# Side-chain edits to a minibinder for a heavy metal-binding domain-containing protein

The target is a heavy metal-binding domain-containing protein from Betaproteobacteria, or possibly one domain of it. Its site combines a helix bearing hydrophobic and charged side chains with neighboring strands and loops, including both ends of the chain shown.

Target sequence: MLLITTPALPEGLVVKKAWSLVSVTQAIQISRKTVAQSLGGLFTGTNDRDEFKEALRDLAAKAPAQANAITGIQSSSTSQQFANGTFLYLTLIGTPVFYEERKE

Starting binder, 83 residues: SNITREEGVALIRQALADFLAEMEKLLEKFRGSALALAIIEFNSEFAEEIAEARIREARQSDDPERVARRFRRLMRQILSYYN

The predicted pose of the binder on its target:
């Protein structure tokens, strides 16, 4: 499955069908010790990459079986403090599509 | 087609290697964005999966060169997204 952050596919790929937006939210428990540093690191460091990869796989799994790309991928995050720790909620959204290569 | 099935496989492997080399350069360019890096890696894994399917196809094809050309074109189309 091809993943794209913009609404348009690369030149030469033609959308034949699109579906409703799909979304996933991951809850990530953050250590009490470094909550502010952990939050910053999750969105600016190499550890953030692994969390985004897992979330992208989960997003792709929500797509219809016929879809071969997700376009318009966006991310957002929020945090919530509880008595037992702080949780970061990472949300990804995107639009599943079926594309074909343009005929010559 | 005037190439063997194994020559077609070699062309697919070369096209994948060229694609992954370009994607490695993009990892360096986008080091400041965790989302961009994750997408580049996901699409690199997708390209490897497609290459495996195209290799199996080329090994059974009467026109392995066409299989290899179609794969190479798709790889170039995906790379054009980053330009």

The binder's second helix lies along the target's helix and N-terminal strand, while its third helix meets that strand and the loop after it. All structures and outcomes are computed rather than measured, with each edit's effect inferred from the predicted interface. Each step is compared with the parent, the best design up to that point.

## Step 1: p.Leu35Glu

Binder Leu35, in the second helix, rests against target Phe52. Evaluated for its predicted effect on binding, p.Leu35Glu is neutral. Glutamate keeps the Phe52 contact and hydrogen-bonds to target Ser75, which may just offset the cost of partly burying a charge. The starting design remains the parent.

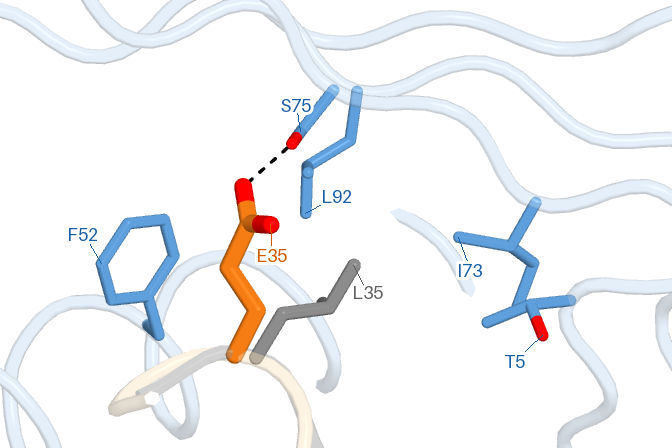
The p.Leu35Glu site, with the old side chain gray, the new one orange, and target residues including Phe52 and Ser75 blue. In every panel, a dashed line is a polar contact in that particular model; the discussion ignores those that don't recur across predictions.

## Step 2: p.Ala38Gly

Binder Ala38 sits against Phe52 and Lys53 of the target helix. Relative to the parent, the predicted outcome for p.Ala38Gly is a wash. Glycine only grazes target Arg49 and Leu56, while binder Glu41 loses its salt bridge to Lys53 and lies near the like-charged target Asp50. The methyl group seems to contribute little, and the edit is not kept.

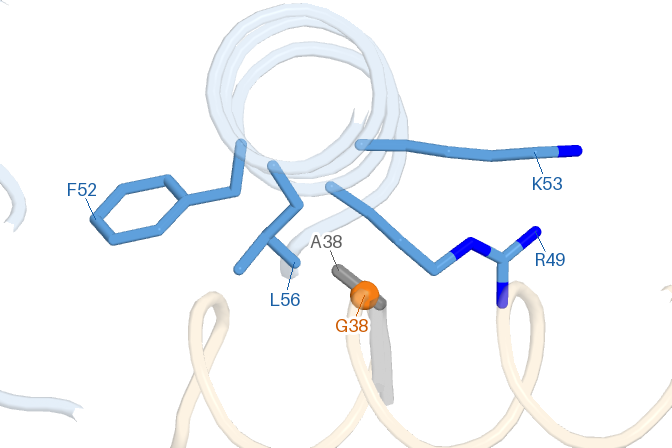
The p.Ala38Gly site with target Arg49, Phe52, Lys53 and Leu56.

## Step 3: p.Ile78Val

In the third helix, binder Ile78 contacts target Leu2. With p.Ile78Val in place, the binder is predicted to bind as before. Valine still reaches Leu2, so isoleucine's extra carbon appears dispensable. The parent stands.

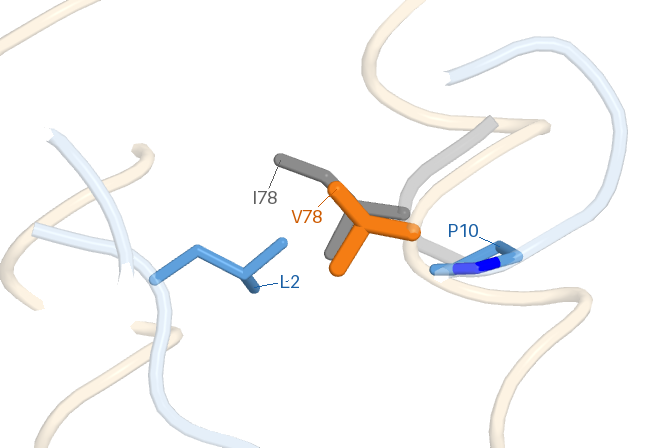
The p.Ile78Val site with target Leu2 and Pro10.

## Step 4: p.Leu37Phe/p.Arg73Ser

Binder Leu37 leans on target Arg49, and binder Arg73, in the third helix, forms a salt bridge with target Glu104. The sequence containing both edits binds with unchanged tightness in the prediction. Phenylalanine retains the Arg49 contact, serine merely brushes target Glu101, and binder Glu41 no longer pairs with target Lys53. The lost bridges may be too exposed to matter much, or the edits may offset each other. Neither is kept.

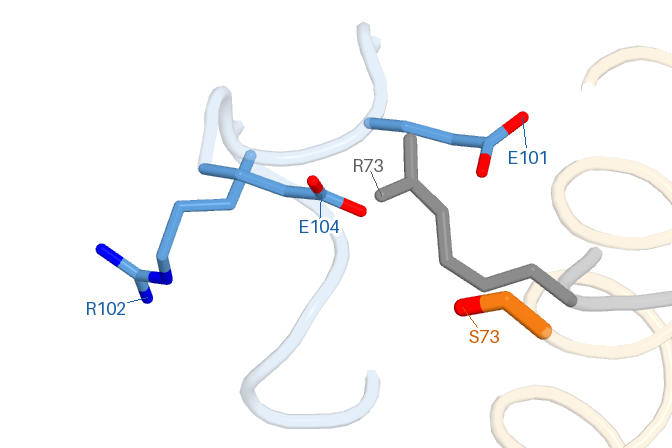
The p.Arg73Ser site with target Glu101, Arg102 and Glu104.

## Step 5: p.Glu45Phe

Binder Glu45, in the second helix, makes a salt bridge with target Lys53. For p.Glu45Phe, binding is expected to fall. The ring finds no stable partner on the target, so the likely cause is a charge pair surrendered with nothing in return. The parent keeps Glu45.

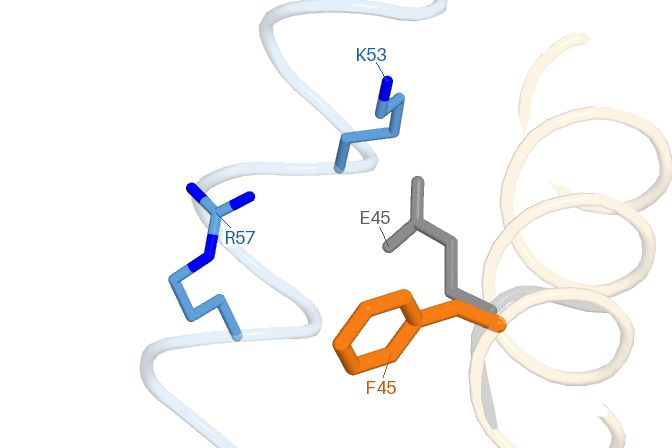
The p.Glu45Phe site with target Lys53 and Arg57.

## Step 6: p.Leu35Gln

This edit places an uncharged amide where binder Leu35 meets target Phe52. The computed call on p.Leu35Gln is neutral. Like glutamate, glutamine touches Phe52 and hydrogen-bonds to target Ser75, suggesting that a polar tip is tolerated when its aliphatic stem still covers the ring. Leu35 stays.

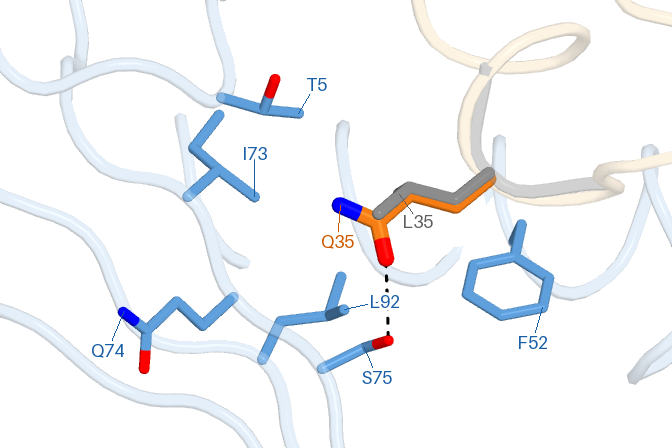
The p.Leu35Gln site with target residues including Phe52, Ser75 and Leu92.

## Step 7: p.Glu41Met

Binder Glu41 lies along target Arg49 and forms salt bridges with it and with target Lys53. Against the parent, p.Glu41Met is a predicted wash. Methionine keeps the Arg49 contact without the charge pairs. Nonpolar contact with arginine's long stem may compensate, or these bridges may add little. The parent is unchanged.

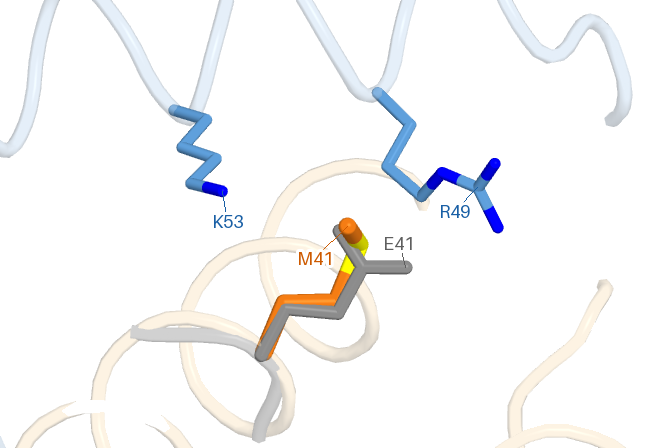
The p.Glu41Met site with target Arg49 and Lys53.

## Step 8: p.Ala34Ile/p.Ala38Arg

Binder Ala34 touches target Asp48 and Phe52, and Ala38, a helical turn away, touches target Phe52 and Lys53. With both side chains enlarged, modelled binding is much as before. Each still meets Phe52, but binder Leu37 leaves target Arg49 and binder Glu41 loses its salt bridges. Binder Tyr81 gains a hydrogen bond to the backbone of target Thr6, so gains and losses may cancel. The pair is not carried forward.

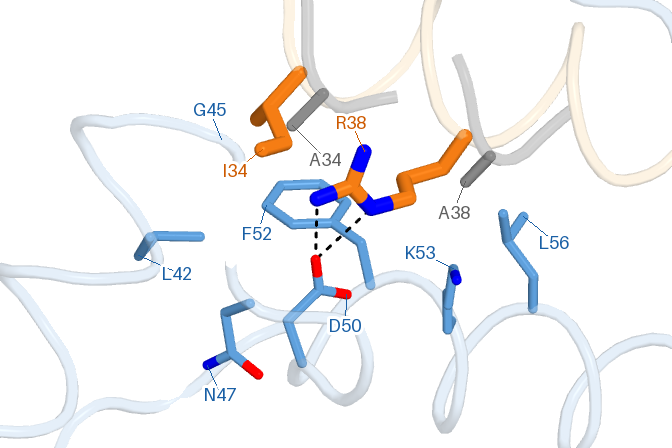
The p.Ala34Ile/p.Ala38Arg sites with target residues including Phe52, Lys53 and Leu56.

## Step 9: p.Ile78Tyr

An aromatic ring replaces binder Ile78 beside target Leu2. The sequence containing p.Ile78Tyr is predicted to bind about as tightly as the parent. Tyrosine keeps Leu2, reaches target Leu13 and hydrogen-bonds to target Tyr99. However, binder Ala34 and Leu37 lose touch with target Asp48 and Arg49, respectively, which may erase any benefit. Ile78 stays.

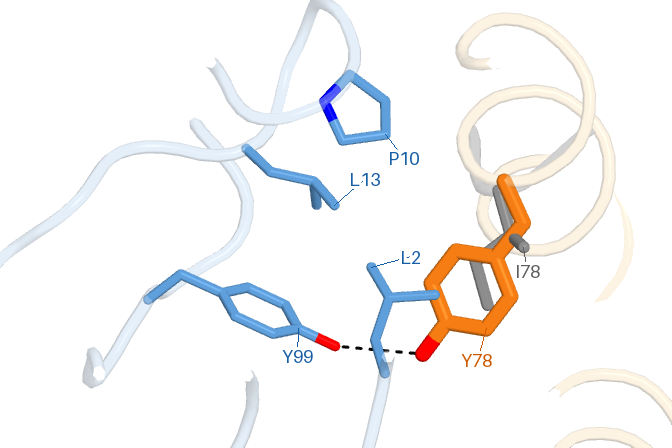
The p.Ile78Tyr site with target Leu2, Pro10, Leu13 and Tyr99.

## Step 10: p.Gln77Ser

Binder Gln77, in the third helix, only skims the target from Pro10 to Leu13. For p.Gln77Ser, binding is expected to rise. Serine hydrogen-bonds to the backbone of target Glu11 and settles against Leu13. Its short side chain probably places a hydroxyl at a suitable distance from the loop, where the longer, more flexible glutamine fits poorly. This variant becomes the parent.

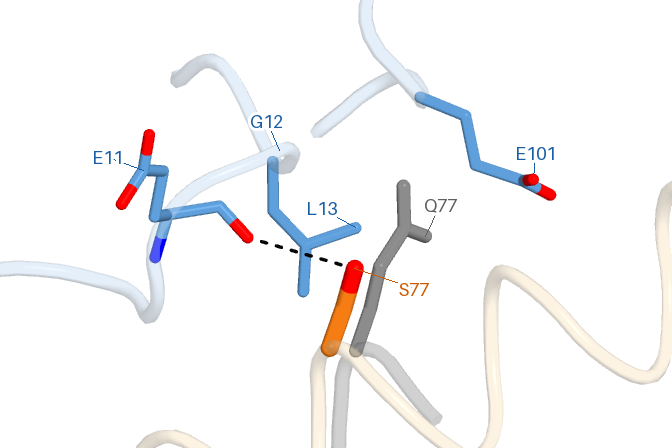
The p.Gln77Ser site with target Glu11, Gly12, Leu13 and Glu101.

## Step 11: p.Ser80Trp

Near the end of the third helix, binder Ser80 makes glancing contact with target Pro10 and Glu11. The predicted effect of p.Ser80Trp on binding is unfavorable. Tryptophan only brushes Glu11. Although binder Tyr81 gains a hydrogen bond to the backbone of target Thr6, binder Phe42 loses target Met1 and binder Leu74 loses target Glu101. The bulky ring may disturb how the helices sit, and the edit is dropped.

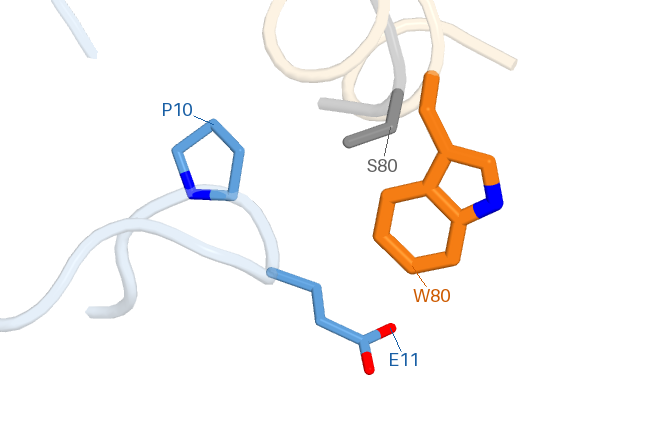
The p.Ser80Trp site with target Pro10 and Glu11.

## Step 12: p.Phe42Leu

Binder Phe42, in the second helix, lies between the target's N-terminal Met1 and Leu3 and its helical Leu56 and Arg57. Compared with the parent, p.Phe42Leu is a predicted gain. Leucine trades Met1 for target Lys53 and keeps the other contacts, while binder Glu45 gains a salt bridge to Arg57. A smaller hydrophobic side chain plausibly fits the target helix better. The edit joins p.Gln77Ser in the parent.

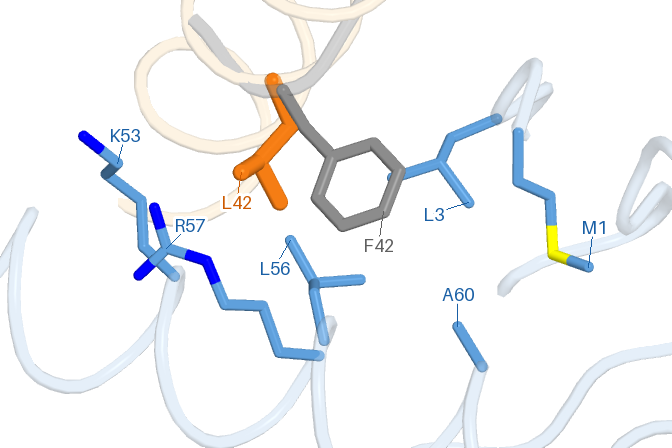
The p.Phe42Leu site with target residues including Met1, Leu3, Lys53, Leu56 and Arg57.

## Step 13: p.Arg31Glu

Binder Arg31 sits in the loop before the second helix and scarcely reaches target Thr44. With p.Arg31Glu, the binder is predicted to bind far more loosely. Glutamate has no lasting target contact, the binder shifts position, and binder Arg73 and Leu74 lose target Glu104 and Glu101, respectively. Arginine's slight contact does not explain so large a loss, though reversing its charge might alter the loop or longer-range electrostatics. The parent keeps Arg31.

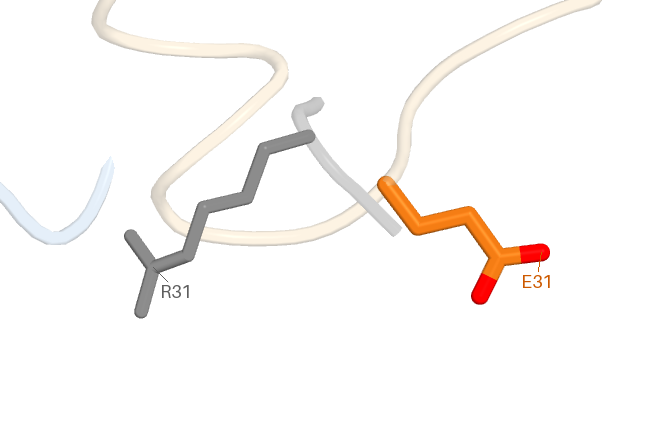
The p.Arg31Glu site, with the old binder laid onto the new pose and no target residue near enough to draw.

## Step 14: p.Ser80Asn

A small amide replaces binder Ser80 at the fringe of target Pro10 and Glu11. The sequence containing p.Ser80Asn has essentially unchanged predicted affinity. Asparagine makes no persistent target contact, suggesting that serine's light touch contributes little. The edit is set aside.

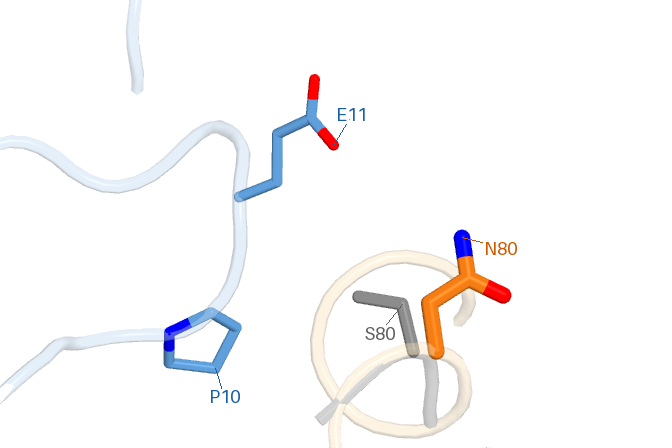
The p.Ser80Asn site with target Pro10 and Glu11.

## Step 15: p.Leu37Gln/p.Ser80His

Binder Leu37 rests on target Arg49, while binder Ser80 grazes target Pro10 and Glu11. For this pair, binding is expected to hold. Glutamine keeps the Arg49 contact and adds a hydrogen bond to it, and histidine only skims Glu11. Both positions seem to accept moderately sized polar residues, although neither edit is tested alone. The parent stands.

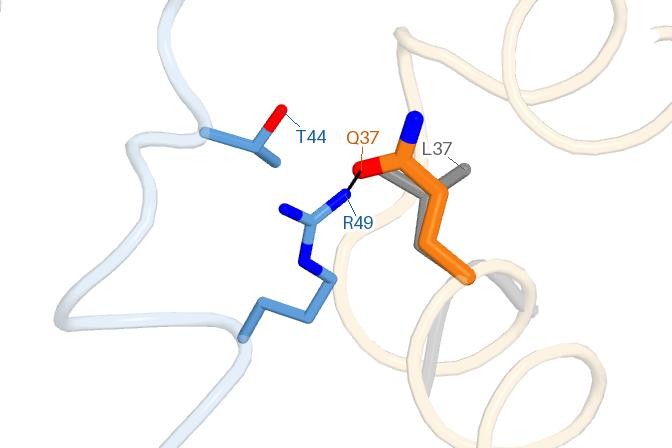
The p.Leu37Gln site with target Thr44 and Arg49.

## Step 16: p.Ala34Gly/p.Phe46Tyr

In the second helix, binder Ala34 contacts target Asp48 and Phe52, and binder Phe46 covers target Met1 and Leu2. Evaluated together, the edits are predicted to be favorable. Glycine makes only faint contact with target Gly45, Asp48, Arg49 and Phe52. Tyrosine preserves the ring's contacts and adds a hydrogen bond to target Tyr99. That bond, the room left by glycine, or both could be responsible, since no variant separates them. Both edits are carried forward.

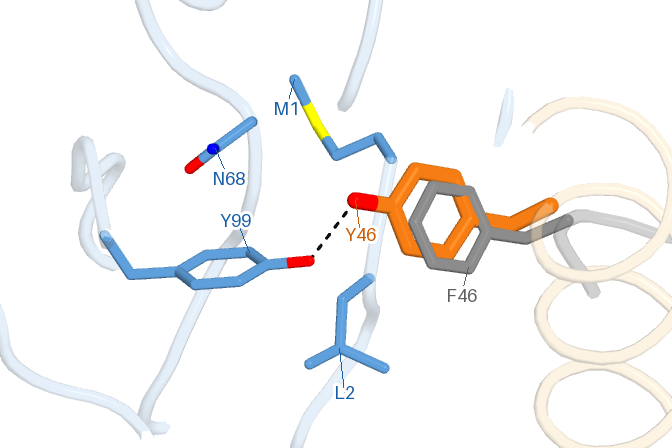
The p.Phe46Tyr site with target Met1, Leu2, Asn68 and Tyr99.

## The design with p.Ala34Gly/p.Phe42Leu/p.Phe46Tyr/p.Gln77Ser

This variant is the best of the series. It ranks far above the start in predicted binding, and its interface is modelled with confidence.

Final sequence: SNITREEGVALIRQALADFLAEMEKLLEKFRGSGLALAIIELNSEYAEEIAEARIREARQSDDPERVARRFRRLMRSILSYYN

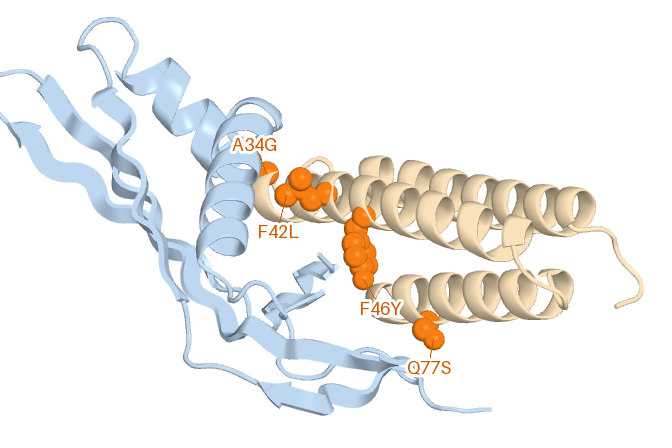
The whole final complex, with the target pale blue, the binder pale orange, and side chains that differ from the start as orange spheres.

## What this target wants from a binder

The predictions favor a hydrophobic face on the second helix, where binder Leu35, Ala38, Ile39 and Leu42 cover target Leu3, Phe52 and Leu56. Leucine is preferred to phenylalanine at position 42. From the third helix, Leu74, Ile78 and Tyr81 cover target Leu13, Leu2, Ile4 and Pro10.

Around this core, polar side chains meet the target's backbone: binder Asn43 at Leu3, Tyr81 at Thr5, and Ser77 at Glu11. Of these, only position 77 is varied, and short serine outranks glutamine. Binder Tyr46, bonded to target Tyr99, is favored in combination with Gly34.

The predictions also favor keeping binder Glu45 acidic opposite target Lys53, whereas the charge on binder Glu41 appears optional. Binder positions 35, 37, 38 and 78 tolerate the replacements tried, and added hydrogen bonds at 35, 37 and 78 bring no net gain. The binder changes to avoid are phenylalanine at 45, a residue as bulky as tryptophan at 80 and, above all, charge reversal at 31.